# Lab notebook: a nanobody against coactosin-like protein

The target was coactosin-like protein from *Dimorphilus gyrociliatus*. Its chosen site posed a mixed problem: helices lined with acidic side chains sat beside a strand offering small and greasy residues, with polar loops around them. A binder had to answer negative charge, fill shallow nonpolar ground and satisfy hydrogen-bonding groups all at once.

Structures and outcomes alike were computed, not measured: they are plausible predictions from a structural model, and no experiment has checked them.

Target sequence: MDRQAIIEAYEDVRSDQTPTSWALFGFDDSDKIVLICSGNDNSEFLEKIADDQRQFVFVRVTTGDELSKRAKFAFISWIGENVAALKRAKMTQARSLIKEVVKSFSAEISPSDKDEITEEKILQEVKRAGGANYGTGM

Starting nanobody: EVQLVESGGGLVQAGGSLRLSCAASGSSFGTGLKRWYRQAPGKQRELVASIFSSGVTNYVDSVKGRFTISRDNAENTLYLQMNSLKPEDTAVYYCWDMNLGSGRNYYWGQGTQVTVSS

Predicted structure:
Amino acid sequence: MDRQAIIEAYEDVRSDQTPTSWALFGFDDSDKIVLICSGNDNSEFLEKIADDQRQFVFVRVTTGDELSKRAKFAFISWIGENVAALKRAKMTQARSLIKEVVKSFSAEISPSDKDEITEEKILQEVKRAGGANYGTGM
Amino acid sequence: EVQLVESGGGLVQAGGSLRLSCAASGSSFGTGLKRWYRQAPGKQRELVASIFSSGVTNYVDSVKGRFTISRDNAENTLYLQMNSLKPEDTAVYYCWDMNLGSGRNYYWGQGTQVTVSS
Repeated sequence: MDRQAIIEAYEDVRSDQTPTSWALFGFDDSDKIVLICSGNDNSEFLEKIADDQRQFVFVRVTTGDELSKRAKFAFISWIGENVAALKRAKMTQARSLIKEVVKSFSAEISPSDKDEITEEKILQEVKRAGGANYGTGM
Repeated sequence: EVQLVESGGGLVQAGGSLRLSCAASGSSFGTGLKRWYRQAPGKQRELVASIFSSGVTNYVDSVKGRFTISRDNAENTLYLQMNSLKPEDTAVYYCWDMNLGSGRNYYWGQGTQVTVSS
């Protein structure tokens, strides 16, 4: 994997001093994990998720109210349904490898489809992981 | 102590273009993440553009499509091409370098003034 670029992107998304909110990782022609792009609007990475790709996303979401905003982070592991069986089988090792750099996040999501990783759904997952076992009565 | 030196600022009419350059004094310009920031009078310094060690770039929305960050590893120089300039782009522009040498160090340039007149 391109460790240097992945470190840079991970820290850029975590930084309170940049507007960067997500980084997309994929695989190059040598089957190496690389930084593909990053952005400031979380709706943008969904457009780049593809059914023939293996991809990771590290994404920042903001929880809380106007006076108590908190950054939370999710790590998304995407395997497109059109990905060949051999490449699909390698994803477990690839996920372990990128986590050597992408270490700190509130939620890990391995979605079956894009509907599971809308910003609203990611926000639900990070809130659930934050220990809200009882969202009772609402 | 590494010093980053910006150049290429100046006065330009709205709709015009400028190219900013940034070079390190002394030895090497790091291979890591590099950025341009700007600070308008009475405002906080804000990120403008980033270029990762891989060559991947990112921009704030207000400059997307108008500004291009680039680097020349052979010349150890960071650039910001600014097209379709607007009066609201008036600011002091700073380059920033993440040096990944023996430690993680961050270096700021001294700044170059960009003034866009109507």

Numbering is sequential along each chain, not an antibody scheme. In the starting model, binder R35 (CDR1) formed a salt bridge with target D12, framework K64 paired with E44, and CDR3 R104 paired with E11. In CDR2, F52 packed on E8, A9, D12 and L35, while V56 covered L35 and I36. This was the first incumbent.

## Round 1: T31L

Binder T31, in CDR1, made only slight contact with target Q4. The mutation replaced its small polar side chain with a larger greasy one. The modelled interface deteriorated, and the incumbent stayed. L31 only grazed E8, and neighboring S53 lost its packing on Q4. Leucine probably found little nonpolar surface among these polar residues.

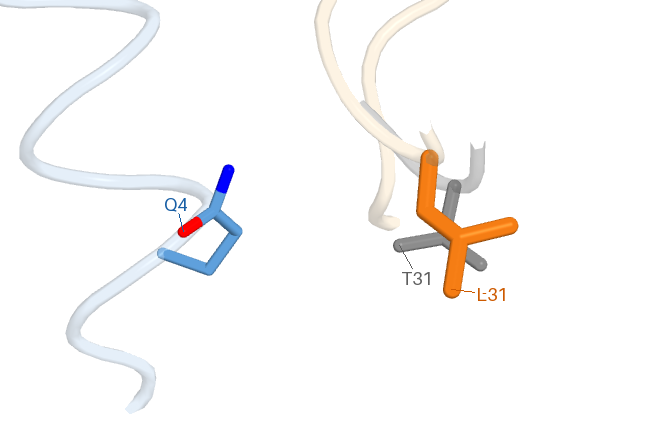
T31L in close-up, with the old side chain gray, the new one orange and target residue Q4 blue. Dashes in these pictures mark polar contacts in a single prediction; the description keeps to bonds found in a majority of the models.

## Round 2: S102D

S102, in CDR3, had no steady contact with the target. The mutation gave it a negative charge. The modelled interface held about level, so the incumbent was kept. D102 made no steady contact either, which fits the lack of any clear change.

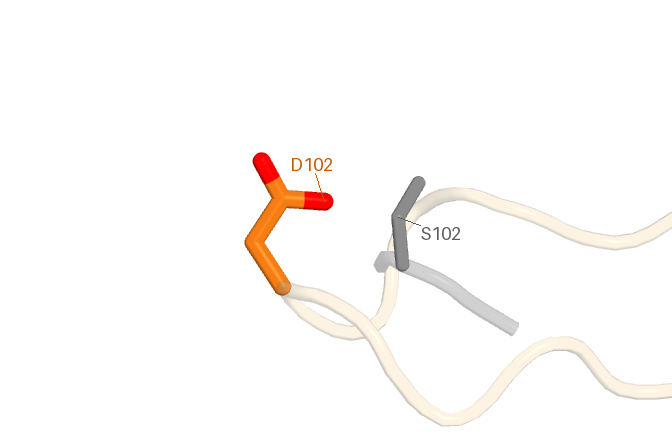
S102D in close-up, with the old binder laid onto the new pose and no target residue near enough to draw.

## Round 3: R104V

R104, in CDR3, held a salt bridge with target E11. Valine is shorter, uncharged and unable to keep that bridge. The modelled interface improved, and V104 was carried forward. It packed against E11 instead. One possible reason is that valine avoids the cost of stripping water from a charged arginine, though the contacts alone don't establish this.

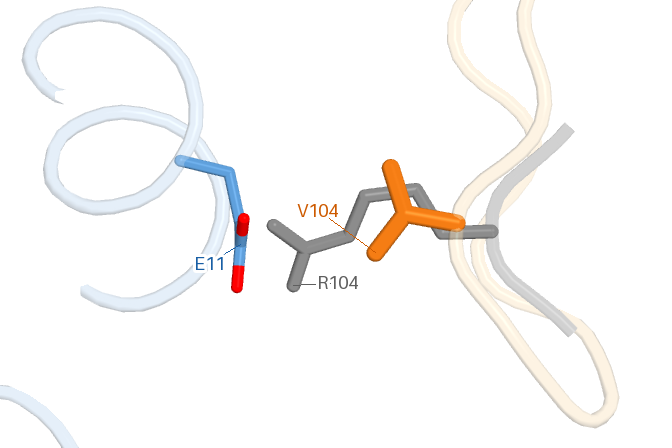
R104V in close-up, with the old binder laid onto the new pose and target residue E11 drawn.

## Round 4: G30A and F52Y

Two mutations came together. G30, in CDR1, had no steady target contact; F52, in CDR2, packed on E8, A9 and L35. Alanine added a methyl group at 30, and tyrosine added a hydroxyl to the ring at 52. With both in place the modelled interface improved, and both were carried forward.

Y52 kept the ring's packing, extended it to S38, and hydrogen-bonded to D12 and S38. G32 gained a backbone hydrogen bond to E8, while T31 and S53 lost contacts with Q4. The new hydroxyl likely helped, but the pair was never separated, so A30 may have contributed.

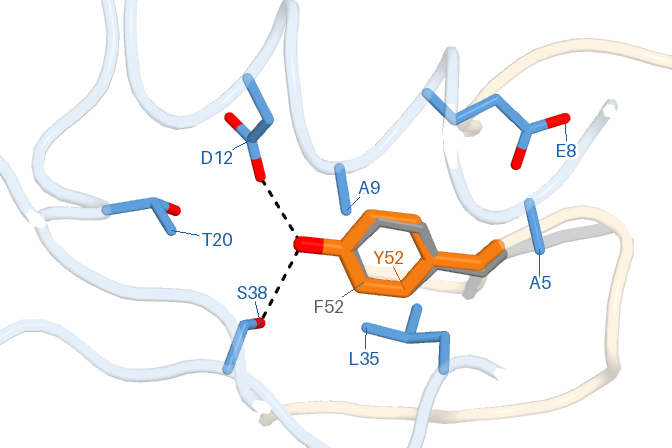
F52Y in close-up, with target residues A5, E8, A9, D12, T20, L35 and S38 drawn.

## Round 5: G32Y

G32, in CDR1, met E8 through its backbone. The mutation put a large aromatic side chain there. Against the incumbent, the modelled interface deteriorated, so G32 was retained. Y32 packed on Q4 and E8, and the backbone hydrogen bond to E8 passed to L33. The added packing evidently did not pay; tyrosine's bulk may have been poorly accommodated.

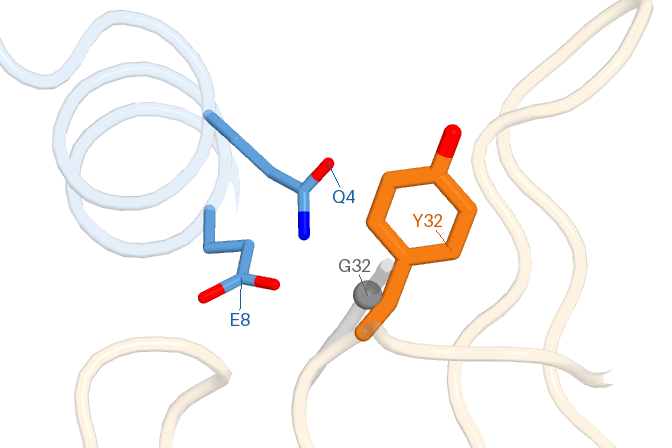
G32Y in close-up, with target residues Q4 and E8 drawn.

## Round 6: L100S

L100, in CDR3, packed on target I7. Serine is smaller and polar. The outcome was a deteriorated modelled interface, and L100 stayed. S100 hydrogen-bonded to Q4 but no longer packed on I7, a trade that probably cost nonpolar contact.

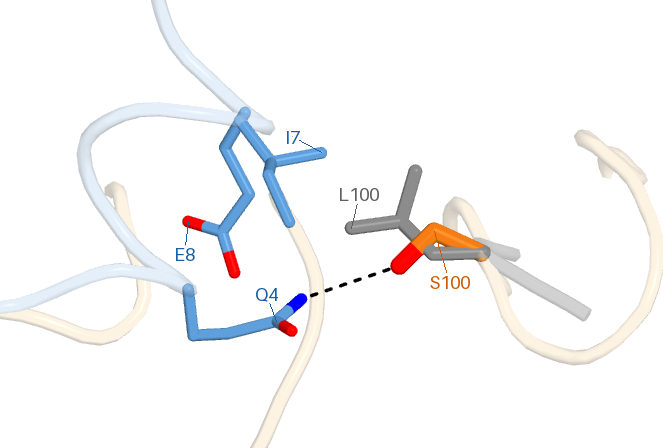
L100S in close-up, with target residues Q4, I7 and E8 drawn.

## Round 7: L100F

The same leucine, still resting on I7, was next exchanged for phenylalanine, which is nonpolar but larger and aromatic. The modelled interface was essentially unchanged, and the incumbent stood. F100 packed on both I7 and E8, but M98 lost its packing on E8, so gain and loss may have offset each other.

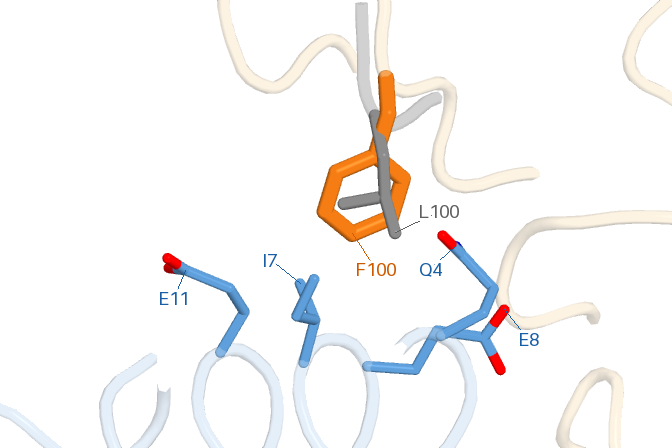
L100F in close-up, with target residues Q4, I7, E8 and E11 drawn.

## Round 8: N58D and M98A

This round also joined two mutations. N58, in CDR2, lay lightly against S38 and G39; M98, in CDR3, packed on E8 and E11. Aspartate brought a negative charge, and alanine removed most of methionine's bulk. The modelled interface deteriorated severely, and neither was kept.

The model gave no trustworthy placement, so new contacts can't be read. Lost packing at 98 and added negative charge near an acidic site are both plausible causes, but the pair can't be untangled.

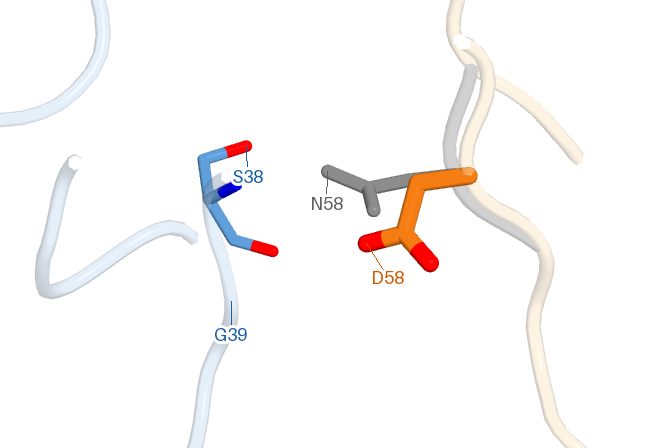
N58D in close-up, with the variant laid onto the earlier design's pose and target residues S38 and G39 drawn.

## Round 9: L100W

L100, packed on I7, was now replaced by tryptophan, the bulkiest side chain tried there. The modelled interface deteriorated, leaving L100 in place. W100 still packed on I7 and also reached E11. Its extra size may have been hard to fit, since more contact brought no benefit.

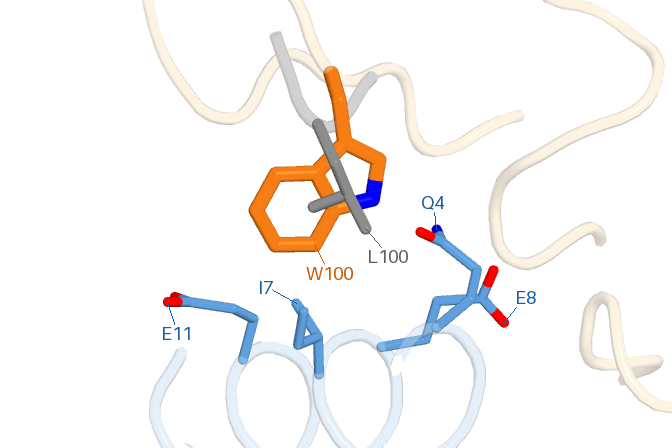
L100W in close-up, with target residues Q4, I7, E8 and E11 drawn.

## Round 10: Y52V

The incumbent's Y52 packed on E8, A9, L35 and S38 and hydrogen-bonded to D12 and S38. Valine has neither ring nor hydroxyl. The modelled interface deteriorated severely, and Y52 stayed. No dependable pose emerged, but losing both features probably left this central spot poorly filled.

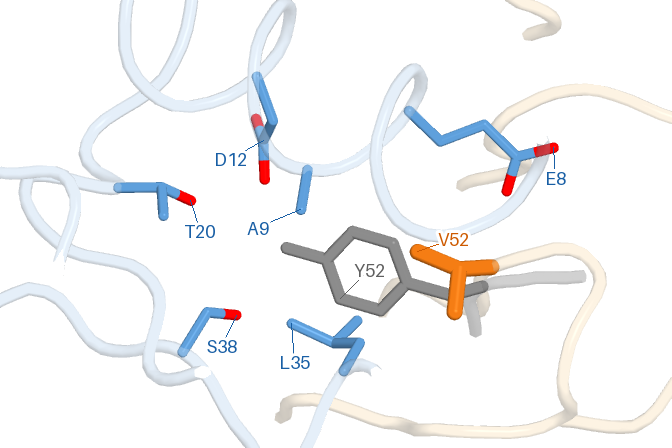
Y52V in close-up, with target residues E8, A9, D12, T20, L35 and S38 drawn.

## Round 11: V56L

V56, in CDR2, packed on strand residues L35 and I36. Leucine is also greasy, only slightly larger. Even so, the modelled interface deteriorated by a wide margin, and V56 was kept. L56 packed on L35 and C37 rather than I36, and Y52 lost its packing on S38. Space here is probably tight.

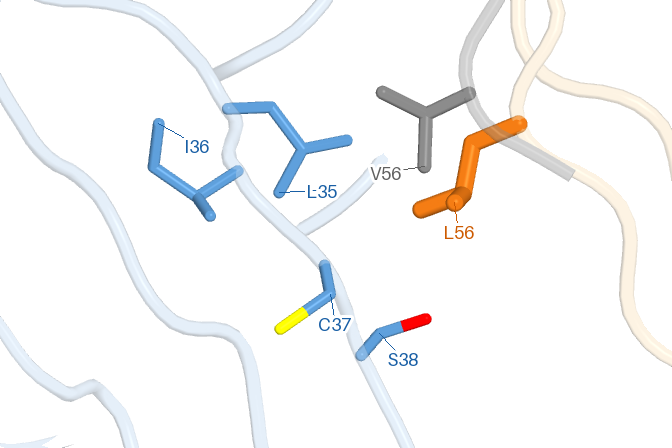
V56L in close-up, with target residues L35, I36, C37 and S38 drawn.

## Round 12: V56N

At the same position, asparagine exchanged valine's nonpolar surface on L35 and I36 for a polar amide. Again the modelled interface deteriorated severely, and the incumbent held. N56 hydrogen-bonded to the backbone of L35 and I36, and Y106 gained packing on Q17, but Y52 lost S38 and M98 lost E8. A polar group probably suits this greasy patch poorly.

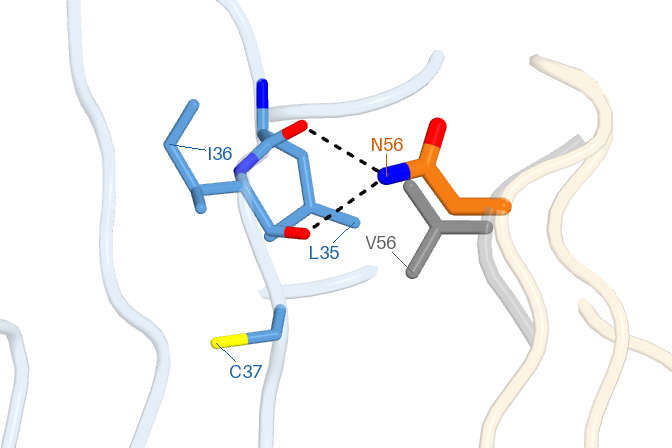
V56N in close-up, with target residues L35, I36 and C37 drawn.

## Round 13: Y52K

Y52, with its packing and its hydrogen bonds to D12 and S38, was replaced by lysine, whose positive charge might seem suited to nearby E8 and D12. The modelled interface deteriorated severely, and Y52 remained. The pose was too uncertain to interpret, though charge apparently could not replace the aromatic ring.

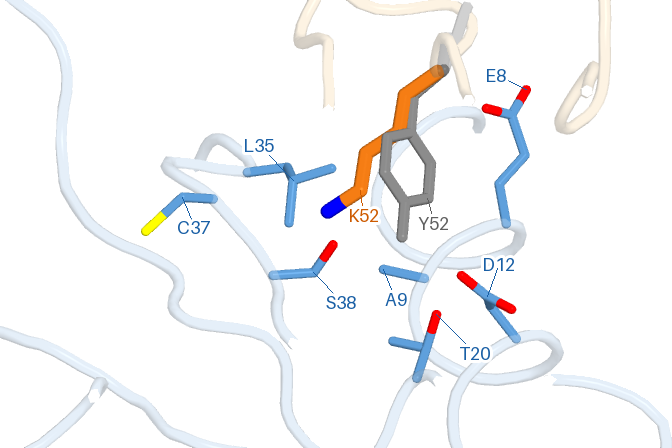
Y52K in close-up, with the variant laid onto the earlier design's pose and target residues E8, A9, D12, T20, L35, C37 and S38 drawn.

## Round 14: G32R

G32, still bonded to E8 through its backbone, was changed to arginine, a long side chain of opposite charge to E8. The modelled interface deteriorated, and G32 stayed. R32 only skimmed E8, M98 lost its packing there, and binder D61 came near the like-charged E44. As with tyrosine, a large side chain may simply have fitted badly.

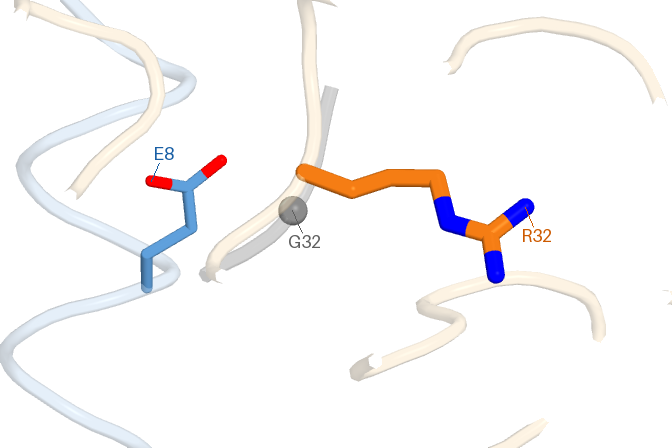
G32R in close-up, with target residue E8 drawn.

## Round 15: Y106G

Y106, in CDR3, lay loosely against E11, S15 and Q17. Glycine removed the whole side chain. The modelled interface improved, and G106 was carried forward. It made no steady contact itself, but K64 paired with E44 and Y59 gained a backbone hydrogen bond to N40. Against that, L100 lost I7 and D61 sat near E44. Relief from a bulky, loosely held ring is possible; the contacts don't settle it.

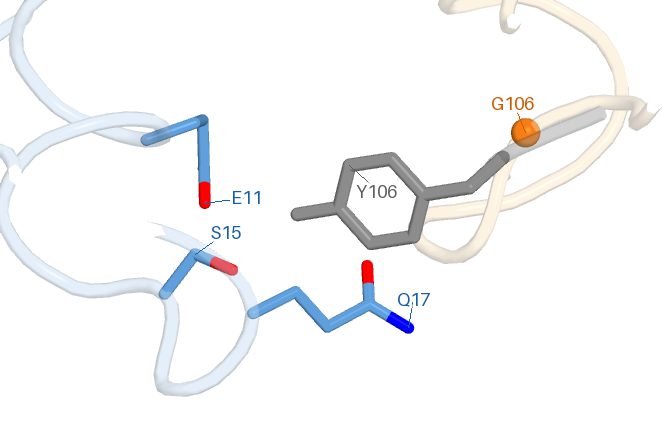
Y106G in close-up, with target residues E11, S15 and Q17 drawn.

## The final design

The last incumbent was the best overall, carrying G30A, F52Y, R104V and Y106G. Its modelled interface was far better than the starting one, and the model was confident in the pose.

Final nanobody: EVQLVESGGGLVQAGGSLRLSCAASGSSFATGLKRWYRQAPGKQRELVASIYSSGVTNYVDSVKGRFTISRDNAENTLYLQMNSLKPEDTAVYYCWDMNLGSGVNGYWGQGTQVTVSS

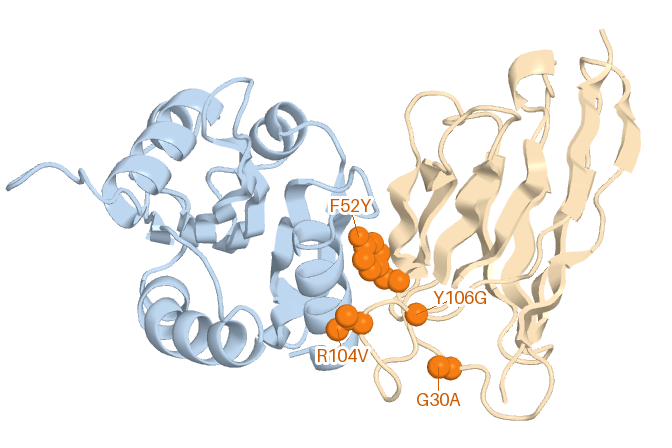
The whole final complex, with the target pale blue, the binder pale orange and the changed side chains as orange spheres.

## What this target wants from a binder

The predictions favor an aromatic side chain with a hydroxyl at 52, set among E8, A9, D12, L35 and S38. Valine and lysine both fared far worse there; tyrosine's edge over phenylalanine is less certain, because G30A came with it. Position 56 favored valine's compact, nonpolar shape against the strand, with neither leucine's extra size nor asparagine's polarity.

In CDR1, glycine was favored at 32 over either large replacement. In CDR3, position 100 favored a nonpolar side chain of moderate size: leucine and phenylalanine ranked level, while serine and tryptophan fell behind. Valine was preferred to arginine at 104, and glycine to tyrosine at 106, so neither a salt bridge nor added bulk was a gain in itself.

R35 with D12, K64 with E44, and L33 and S53 with E8 also carried the final model, but were never varied. N58 and M98 are best left alone, though which of their mutations did the harm remains unknown.